# A nanobody against a DUF5615 protein, side chain by side chain

The target is a DUF5615 domain-containing protein from the Bacteroidota/Chlorobiota group. The site centers on a strand at the C-terminal end of the sequence shown, together with neighboring helices and loops.

Target sequence: MNFLVDVNLPKHFSFFNHSNFLHLVDINPCMTDEEVWDYALEKGYTILTKDSDFYYKCLKNKVSPKIIQFRLGNVTLKQLHEYFKEHWEELVRQIEQATLVLAERDKLTILV

Starting nanobody: QVQLVETGGGLVQPGGSLRLSCTASGFTFGDHFMNWVRQAPGKGLEWLSGISGGGDNTYYADSVKGRFTISRDNAKNTLYLQMNSLQPDDTAVYFCAKGFLEILGGRPTTEGLDYWGQGTQVTVSS

Backbone model:
Amino acid sequence: MNFLVDVNLPKHFSFFNHSNFLHLVDINPCMTDEEVWDYALEKGYTILTKDSDFYYKCLKNKVSPKIIQFRLGNVTLKQLHEYFKEHWEELVRQIEQATLVLAERDKLTILV
Amino acid sequence: QVQLVETGGGLVQPGGSLRLSCTASGFTFGDHFMNWVRQAPGKGLEWLSGISGGGDNTYYADSVKGRFTISRDNAKNTLYLQMNSLQPDDTAVYFCAKGFLEILGGRPTTEGLDYWGQGTQVTVSS
């Protein structure tokens, strides 16, 4: 499974230093949400984002890329690393069967 | 006003099958994630299955995976639960519920379910 990392997630986050992660800043940091959406659909990427715009777009559309929206508040890179270390395998497992997952500190919500 | 009405419960022998229906009104049914939940006598609520608004994604608790099949007909505003290989442990009131599936500590919960039907009794007994 390949992931498209939105600009609102850190570029210099060591967890994303694998070939299955593509950060939008490395493609075009000025892509619109519509362009990001269409790219993810065409290429089969799962979108990782903190932005609720993809969340609402997914709810309104019959066809959507897979989306994990993070709602963690203000976290340090260390806290983010701890979160990913603890929860990433579960997130991947859930999004493999789902289209839209909301990821909070203690809770996952399957919306689509 | 949101209304959910379950039908199709009854008495069945072990190993038997039942199909439950839930008729929805008061909202745009095809836009909403829908769920089945049961409550066995003297027990808490157990989430069983969920389905996305379009019907493309289905979700099952481990306790019913492979035996139960959730489906929907958005033209009829109806949610279904096909229950096969029923056992006495499946005896419960079965509820249709509207809302998103929440997972806490790796386990499905009923906390995200905001509208519920009255329920239909399923009894599995020889």
């Amino acid at each position: 499974m390949n992931f498209l990392v939105d600009v609102n997630l850190p570029k210099h986050f060591s967890f994303f230093n694998h070939s299955n992660f593509l950060h939008l800043v490395d493609i075009n940091p000025c892509m619109t949400d519509e362009e990001v959406w269409d790219y993810a659909l065409e290429k089969g990427y799962t979108i990782l984002t903190k932005d609720s715009d993809f969340y609402y777009k997914c709810l309104k559309n019959k066809v959507s890329p897979k989306i994990i929206q993070f709602r963690l508040g203000n976290v340090t890179l260390k806290q983010l690393h701890e979160y990913f270390k603890e929860h990433w395998e579960e997130l991947v497992r859930q999004i493999e069967q789902a289209t839209l997952v909301l990821a909070e500190r203690d809770k996952l919500t399957i919306l689509v | 006003q949101v209304q959910l009405v379950e039908t199709g419960g009854g008495l069945v022998q072990p190993g038997g099958s039942l199909r439950l229906s839930c008729t929805a009104s008061g909202f745009t049914f095809g836009d909403h994630f829908m769920n089945w939940v049961r409550q066995a006598p003297g027990k808490g609520l157990e989430w069983l299955s969920g389905i996305s608004g379009g019907g493309d994604n289905t979700y099952y608790a481990d306790s019913v995976k492979g035996r139960f099949t959730i489906s929907r007909d958005n033209a009829k505003n109806t949610l279904y639960l096909q229950m096969n290989s029923l056992q006495p442990d499946d005896t419960a009131v079965y509820f249709c519920a509207k809302g998103f599936l929440e997972i806490l500590g790796g386990r499905p919960t009923t906390e995200g379910l905001d509208y519920w039907g009255q329920g239909t009794q399923v009894t599995v007994s020889s």

Every structure and effect described here comes from a computer prediction of the interface, not from measurement. Residues are numbered sequentially along each chain, without an antibody numbering scheme.

In the starting model, the binder's CDR3 loop lies along target Lys107 to Leu111, while CDR1 and CDR2 gather near the end of that stretch. Each trial alters the best design so far, called the reference, and is compared with it.

## CDR1 and CDR2 at the end of the strand

What happens with tryptophan in place of Phe33 and threonine in place of Ser52 in the binder?

Result: The pair is strongly disfavored by the calculation. In the reference, Phe33 rests on target Leu111 and Ser52 on target Val112, but the variant cannot be placed reliably. Both mutations add bulk, so crowding is plausible, although neither can be blamed separately.

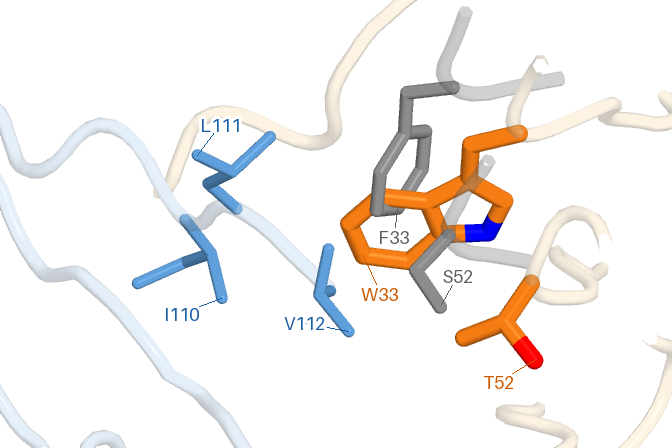
Tryptophan in place of Phe33 and threonine in place of Ser52, with old side chains gray, new ones orange, and target Ile110, Leu111 and Val112 blue. In every panel, a dashed line is a polar contact in that particular model; the description keeps to bonds found in a majority of the models.

## CDR3 along the strand

How does the binder fare with glutamine in place of Ile103?

Result: The modelled interaction gets much weaker. Ile103 sits against target Gln94 and Ile110, and its backbone hydrogen-bonds to that of target Leu108. The variant's position is uncertain, but a flexible, polar amide probably substitutes poorly for hydrocarbon between the helix and strand.

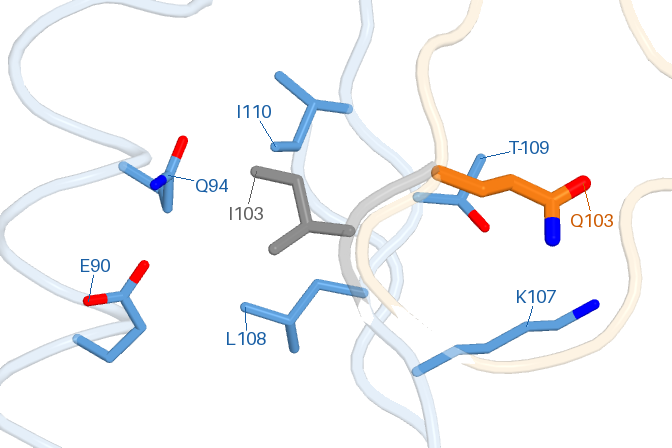
Glutamine in place of Ile103, near target Gln94, Leu108 and Ile110.

What about tryptophan in place of Ile103?

Result: This is predicted to weaken binding greatly, and no dependable arrangement emerges. Tryptophan is largely nonpolar, but its broad, rigid rings may not fit where isoleucine meets target Gln94 and Ile110.

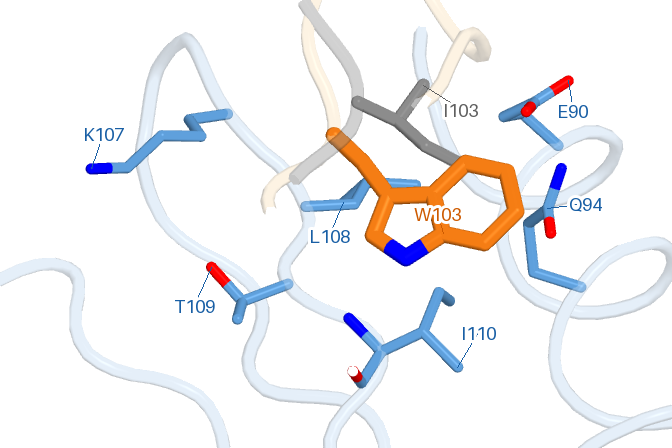
Tryptophan in place of Ile103, overlaid on the reference pose with target Gln94, Leu108 and Ile110.

What follows from threonine in place of Leu101 together with leucine in place of Glu102?

Result: The modelled interface deteriorates sharply. Binder Leu101 lies against target Ile110, their backbones hydrogen-bonded, while binder Glu102 touches target Thr109 and forms a salt bridge with target Lys107. The mutations shrink a hydrophobic side chain and remove a charge. Their effects cannot be separated, and the new contacts are unresolved.

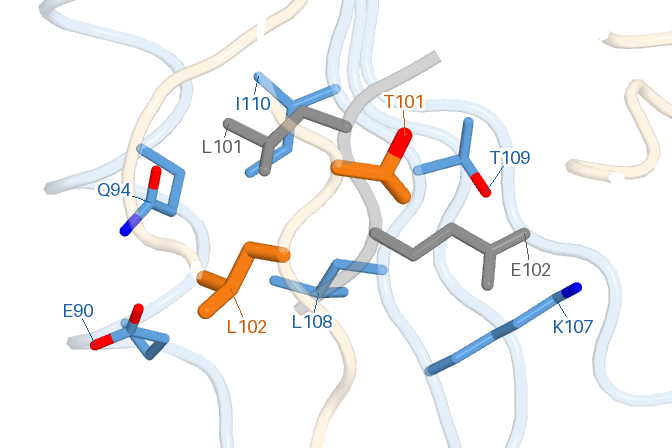
Threonine in place of Leu101 and leucine in place of Glu102, beside target Lys107, Thr109 and Ile110.

Farther along CDR3, what does lysine in place of Gly106 do?

Result: The calculation strongly disfavors it. Gly106 only grazes target Glu90. Lysine could in principle pair with that acid, yet the variant has no trustworthy placement. Perhaps the loop needs glycine's small size or unusual backbone freedom.

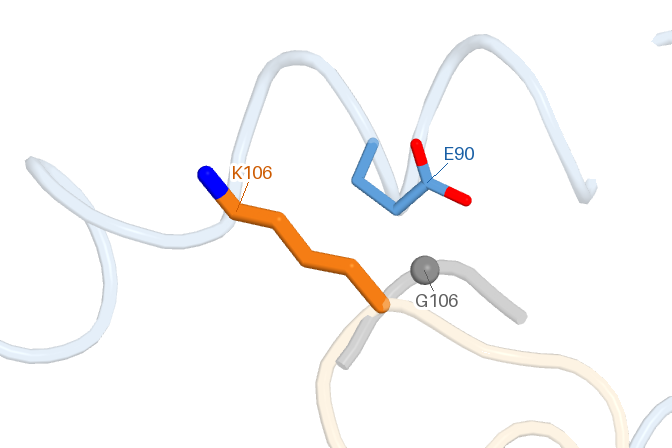
Lysine in place of Gly106, with target Glu90.

What is the effect of glutamine in place of Glu102?

Result: It is predicted to strengthen binding, and this variant replaces the starting design as the reference. Gln102 stays against target Lys107 and Thr109 but gives up the salt bridge, which thus appears dispensable. Binder Ile103 also shifts its packing from target Gln94 to Leu108. A neutral side chain may let the loop settle better along the strand.

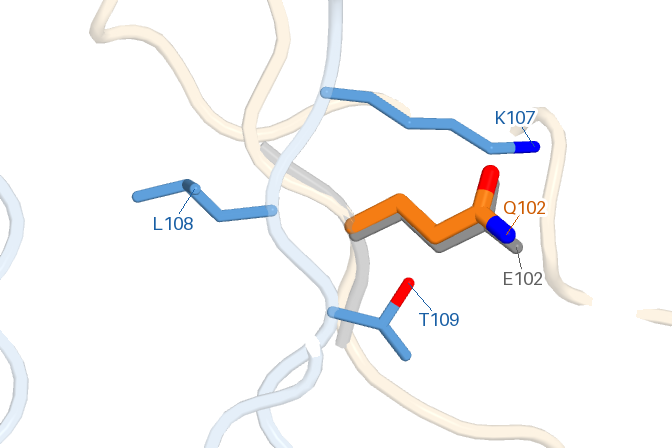
Glutamine in place of Glu102, alongside target Lys107, Leu108 and Thr109.

## CDR2 and CDR3 around the strand and helix

Suppose the binder carries leucine in place of Asn57 and glycine in place of Phe100: what then?

Result: The modelled interaction becomes far weaker, with no reliable bound position. Asn57 hydrogen-bonds to the backbone of target Gln97 and touches target Val112, while Phe100 covers target Thr109 and Leu111. Leucine's side chain cannot make that hydrogen bond, and glycine removes the ring altogether. Either loss could be responsible.

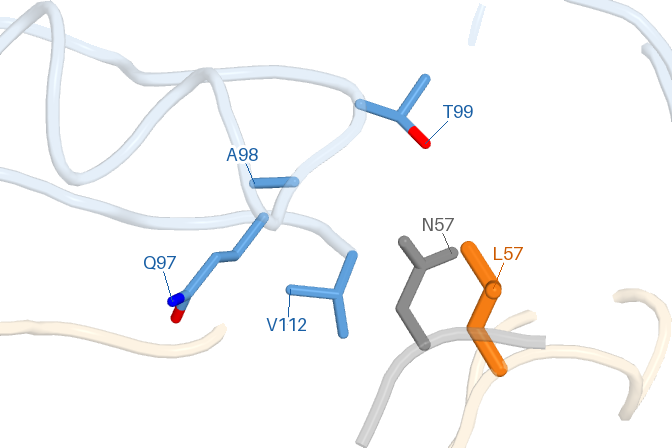
Leucine in place of Asn57, near target Gln97, Thr99 and Val112.

How does threonine in place of Tyr59 compare?

Result: It is heavily disfavored by the calculation. Binder Tyr59 spans target Gln97, Ala98 and Ile110 and hydrogen-bonds to the backbone of target Val112. The variant's contacts are uncertain. Threonine keeps a hydroxyl but presumably lacks the reach and surface that the ring supplies.

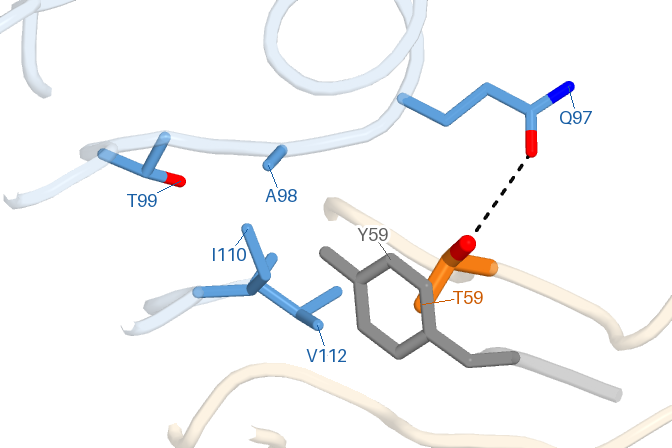
Threonine in place of Tyr59, among target Gln97, Ala98, Ile110 and Val112.

Back in CDR3, what comes of valine in place of Ile103?

Result: Predicted binding weakens greatly, and the binder's placement becomes unclear. In the reference, Ile103 nestles against target Leu108 and Ile110. Valine is similarly branched and hydrophobic but one carbon smaller, which suggests that this spot has to be filled quite precisely.

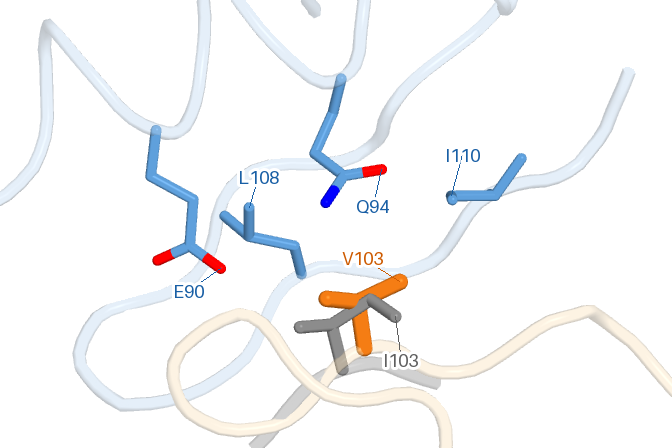
Valine in place of Ile103, laid onto the reference pose beside target Gln94, Leu108 and Ile110.

And threonine in place of Ile103?

Result: The modelled interface deteriorates severely, leaving no credible arrangement. Threonine is about valine's size and would bring a hydroxyl toward the nonpolar target Leu108 and Ile110. Taken with glutamine, tryptophan and valine, it suggests a need for isoleucine's particular shape as well as its hydrophobicity.

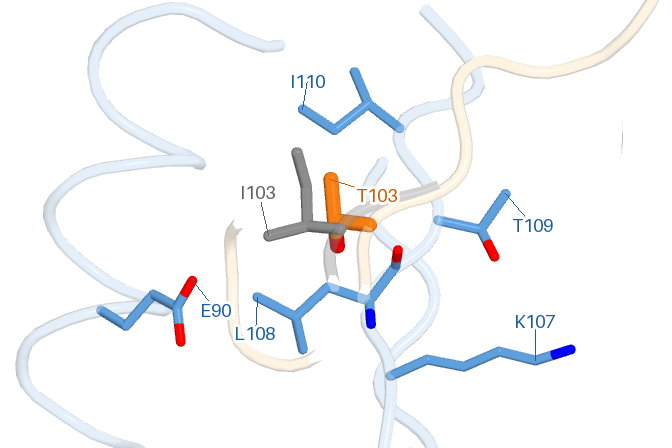
Threonine in place of Ile103, superimposed on the reference pose with target Leu108, Thr109 and Ile110.

What does the binder make of isoleucine in place of Phe100?

Result: The calculation disfavors it by a wide margin. Phe100 offers a flat face to target Thr109 and Leu111. Isoleucine is shorter and branches next to the backbone, so it may cover that surface poorly, though the variant's model is too uncertain to show this.

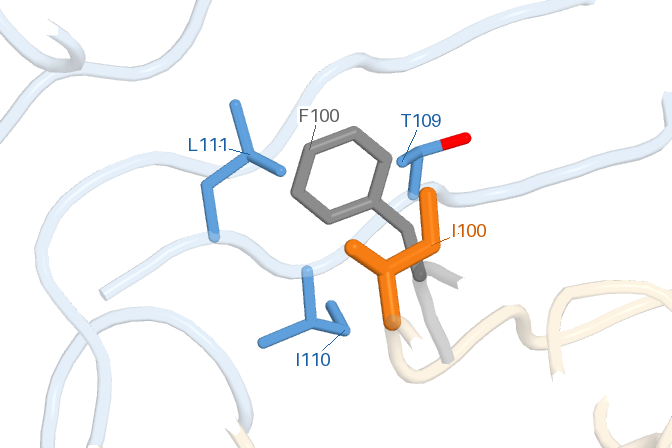
Isoleucine in place of Phe100, by target Thr109, Ile110 and Leu111.

Where does leucine in place of Phe100 stand?

Result: It too is predicted to weaken binding greatly, without a dependable placement. Moving the branch outward does not make up for the ring. The patch at target Thr109 and Leu111 seems to prefer phenylalanine's length or flatness to hydrophobicity alone.

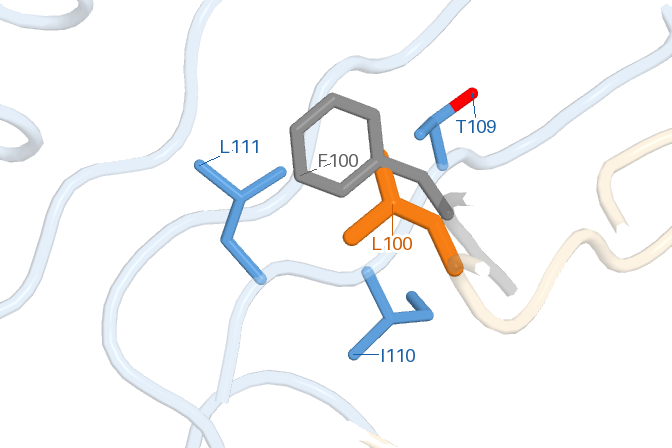
Leucine in place of Phe100, by target Thr109, Ile110 and Leu111.

## Around the target's terminal valine

In CDR1, what happens with glutamine in place of Phe33?

Result: The modelled interface improves, and the mutation joins the reference. Where phenylalanine rested on target Leu111, Gln33 touches target Val112 and hydrogen-bonds to its backbone. An amide plausibly suits the polar backbone at a chain end better than a ring does.

Other contacts shift too. Binder Tyr59 now hydrogen-bonds to target Gln94 instead of Val112, and its packing leaves target Ala98 and takes in Val112. Binder Phe100 reaches target Leu59, while binder Ser52 loses touch with Val112.

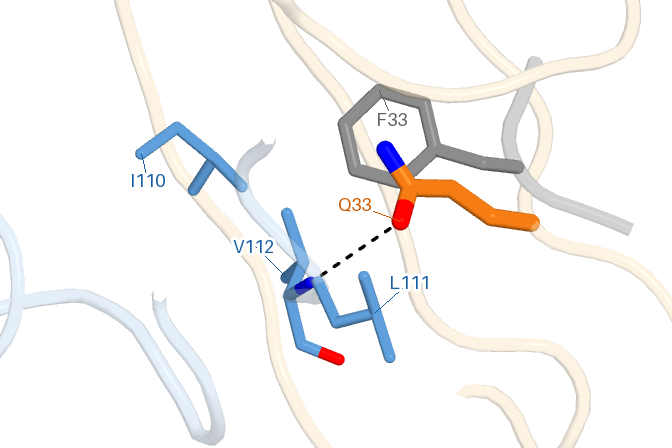
Glutamine in place of Phe33, next to target Ile110, Leu111 and Val112.

What of phenylalanine in place of Ile51, in CDR2?

Result: It is favored by the calculation and is carried forward. Old and new side chains alike scarcely reach target Val112, so direct contact does not explain the gain. Binder Ser52 does regain its contact with Val112, hinting at an indirect effect on how CDR2 sits.

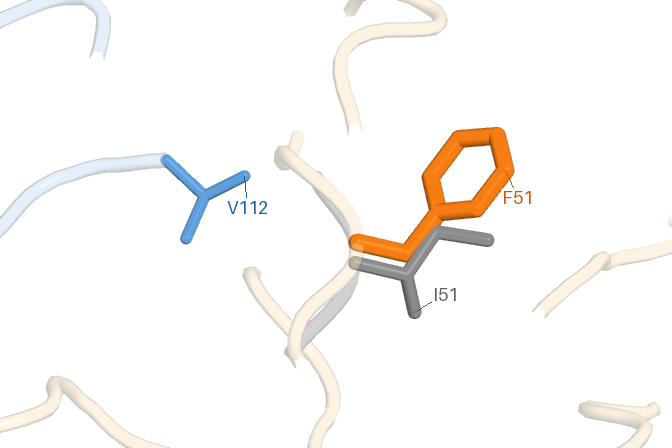
Phenylalanine in place of Ile51, with target Val112.

## The strand and its neighboring loops

How does CDR3 respond to tyrosine in place of both Leu101 and Gln102?

Result: The modelled interaction gets much weaker, and the variant cannot be positioned with confidence. In the reference, Leu101 pairs with target Ile110, while Gln102 touches target Lys107 and Thr109 and now hydrogen-bonds to the latter. The rings might disturb the backbone pairing, but this trial cannot say which one matters.

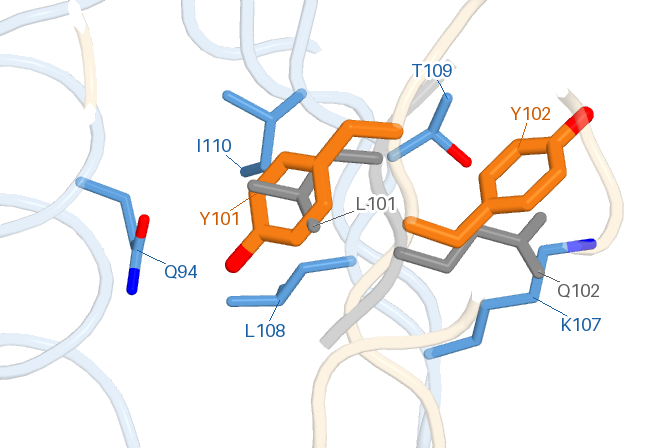
Tyrosine in place of Leu101 and Gln102, along target Lys107, Thr109 and Ile110.

What does tyrosine in place of Asn57 bring to CDR2?

Result: It is strongly disfavored by the calculation. The binder still has a defined position, and Tyr57 keeps the contact with target Val112, but the hydrogen bond to the backbone of target Gln97 disappears. Asparagine's short amide probably meets that backbone in a way the much longer tyrosine cannot.

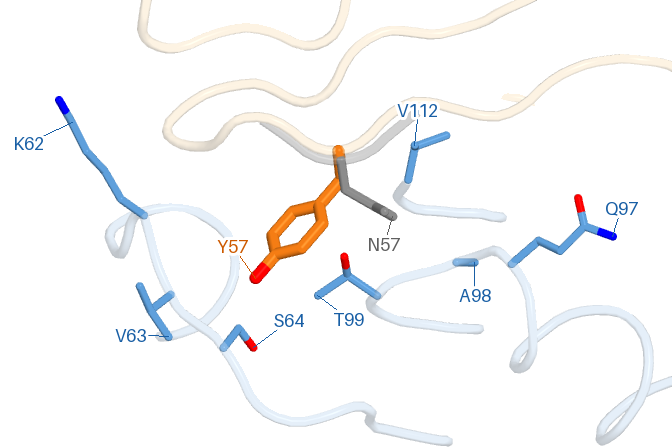
Tyrosine in place of Asn57, amid target Lys62, Gln97, Thr99 and Val112.

What happens in CDR3 with tryptophan in place of Gln102 and isoleucine in place of Leu104?

Result: The pair is predicted to strengthen binding, and both mutations are kept. Trp102 lies against target Lys107 and Thr109, without glutamine's hydrogen bond. Ile104 also meets Lys107, whereas Leu104 only brushed target Asp106. Together they may cover the hydrocarbon stem of the lysine better, although neither can be credited alone.

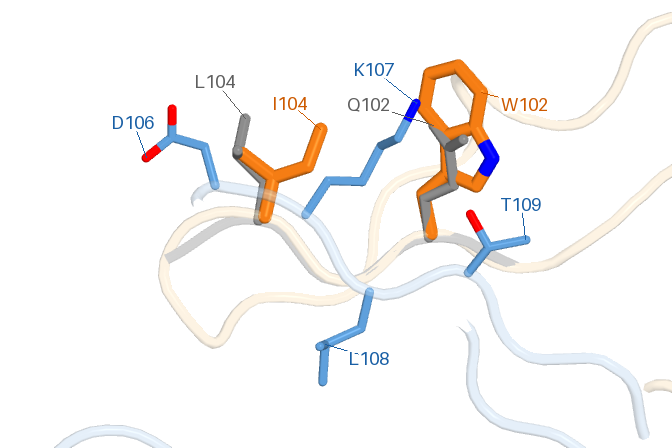
Tryptophan in place of Gln102 and isoleucine in place of Leu104, around target Asp106, Lys107 and Thr109.

## The whole interface

This variant is the best of the series, and the calculation favors it far above the start. It differs from the starting nanobody by Gln33, Phe51, Trp102 and Ile104.

Final nanobody: QVQLVETGGGLVQPGGSLRLSCTASGFTFGDHQMNWVRQAPGKGLEWLSGFSGGGDNTYYADSVKGRFTISRDNAKNTLYLQMNSLQPDDTAVYFCAKGFLWIIGGRPTTEGLDYWGQGTQVTVSS

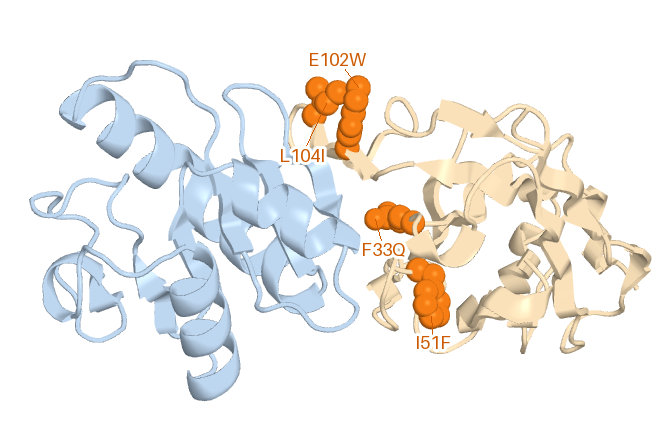
The final complex, with the target pale blue, the binder pale orange and side chains that differ from the start as orange spheres.

So what does this target want from a binder? The predictions favor a CDR3 that pairs with the target strand, backbone to backbone, through binder Leu101 and Ile103. They prefer isoleucine at 103, against target Gln94, Leu108 and Ile110, and phenylalanine at 100, over target Leu59, Thr109 and Leu111. Binder position 102 needs no negative charge: glutamine is favored over glutamate, and tryptophan combined with Ile104 is favored further.

Near the target's chain end, the predictions favor side chains that can hydrogen-bond: binder Gln33 to the backbone of target Val112, binder Asn57 to target Thr99 and the Gln97 backbone, and binder Tyr59 to target Gln94, with its ring covering the surface nearby. Phenylalanine at binder position 51 appears to help indirectly.

The calculation argues against smaller, bulkier or polar replacements for binder Ile103, aliphatic side chains at 100, threonine at 59, tyrosine at 57 and lysine in place of Gly106. Mutations of binder Ser52 and Leu101 are disfavored too, but they appear only alongside other changes, so the case for keeping those residues is less certain.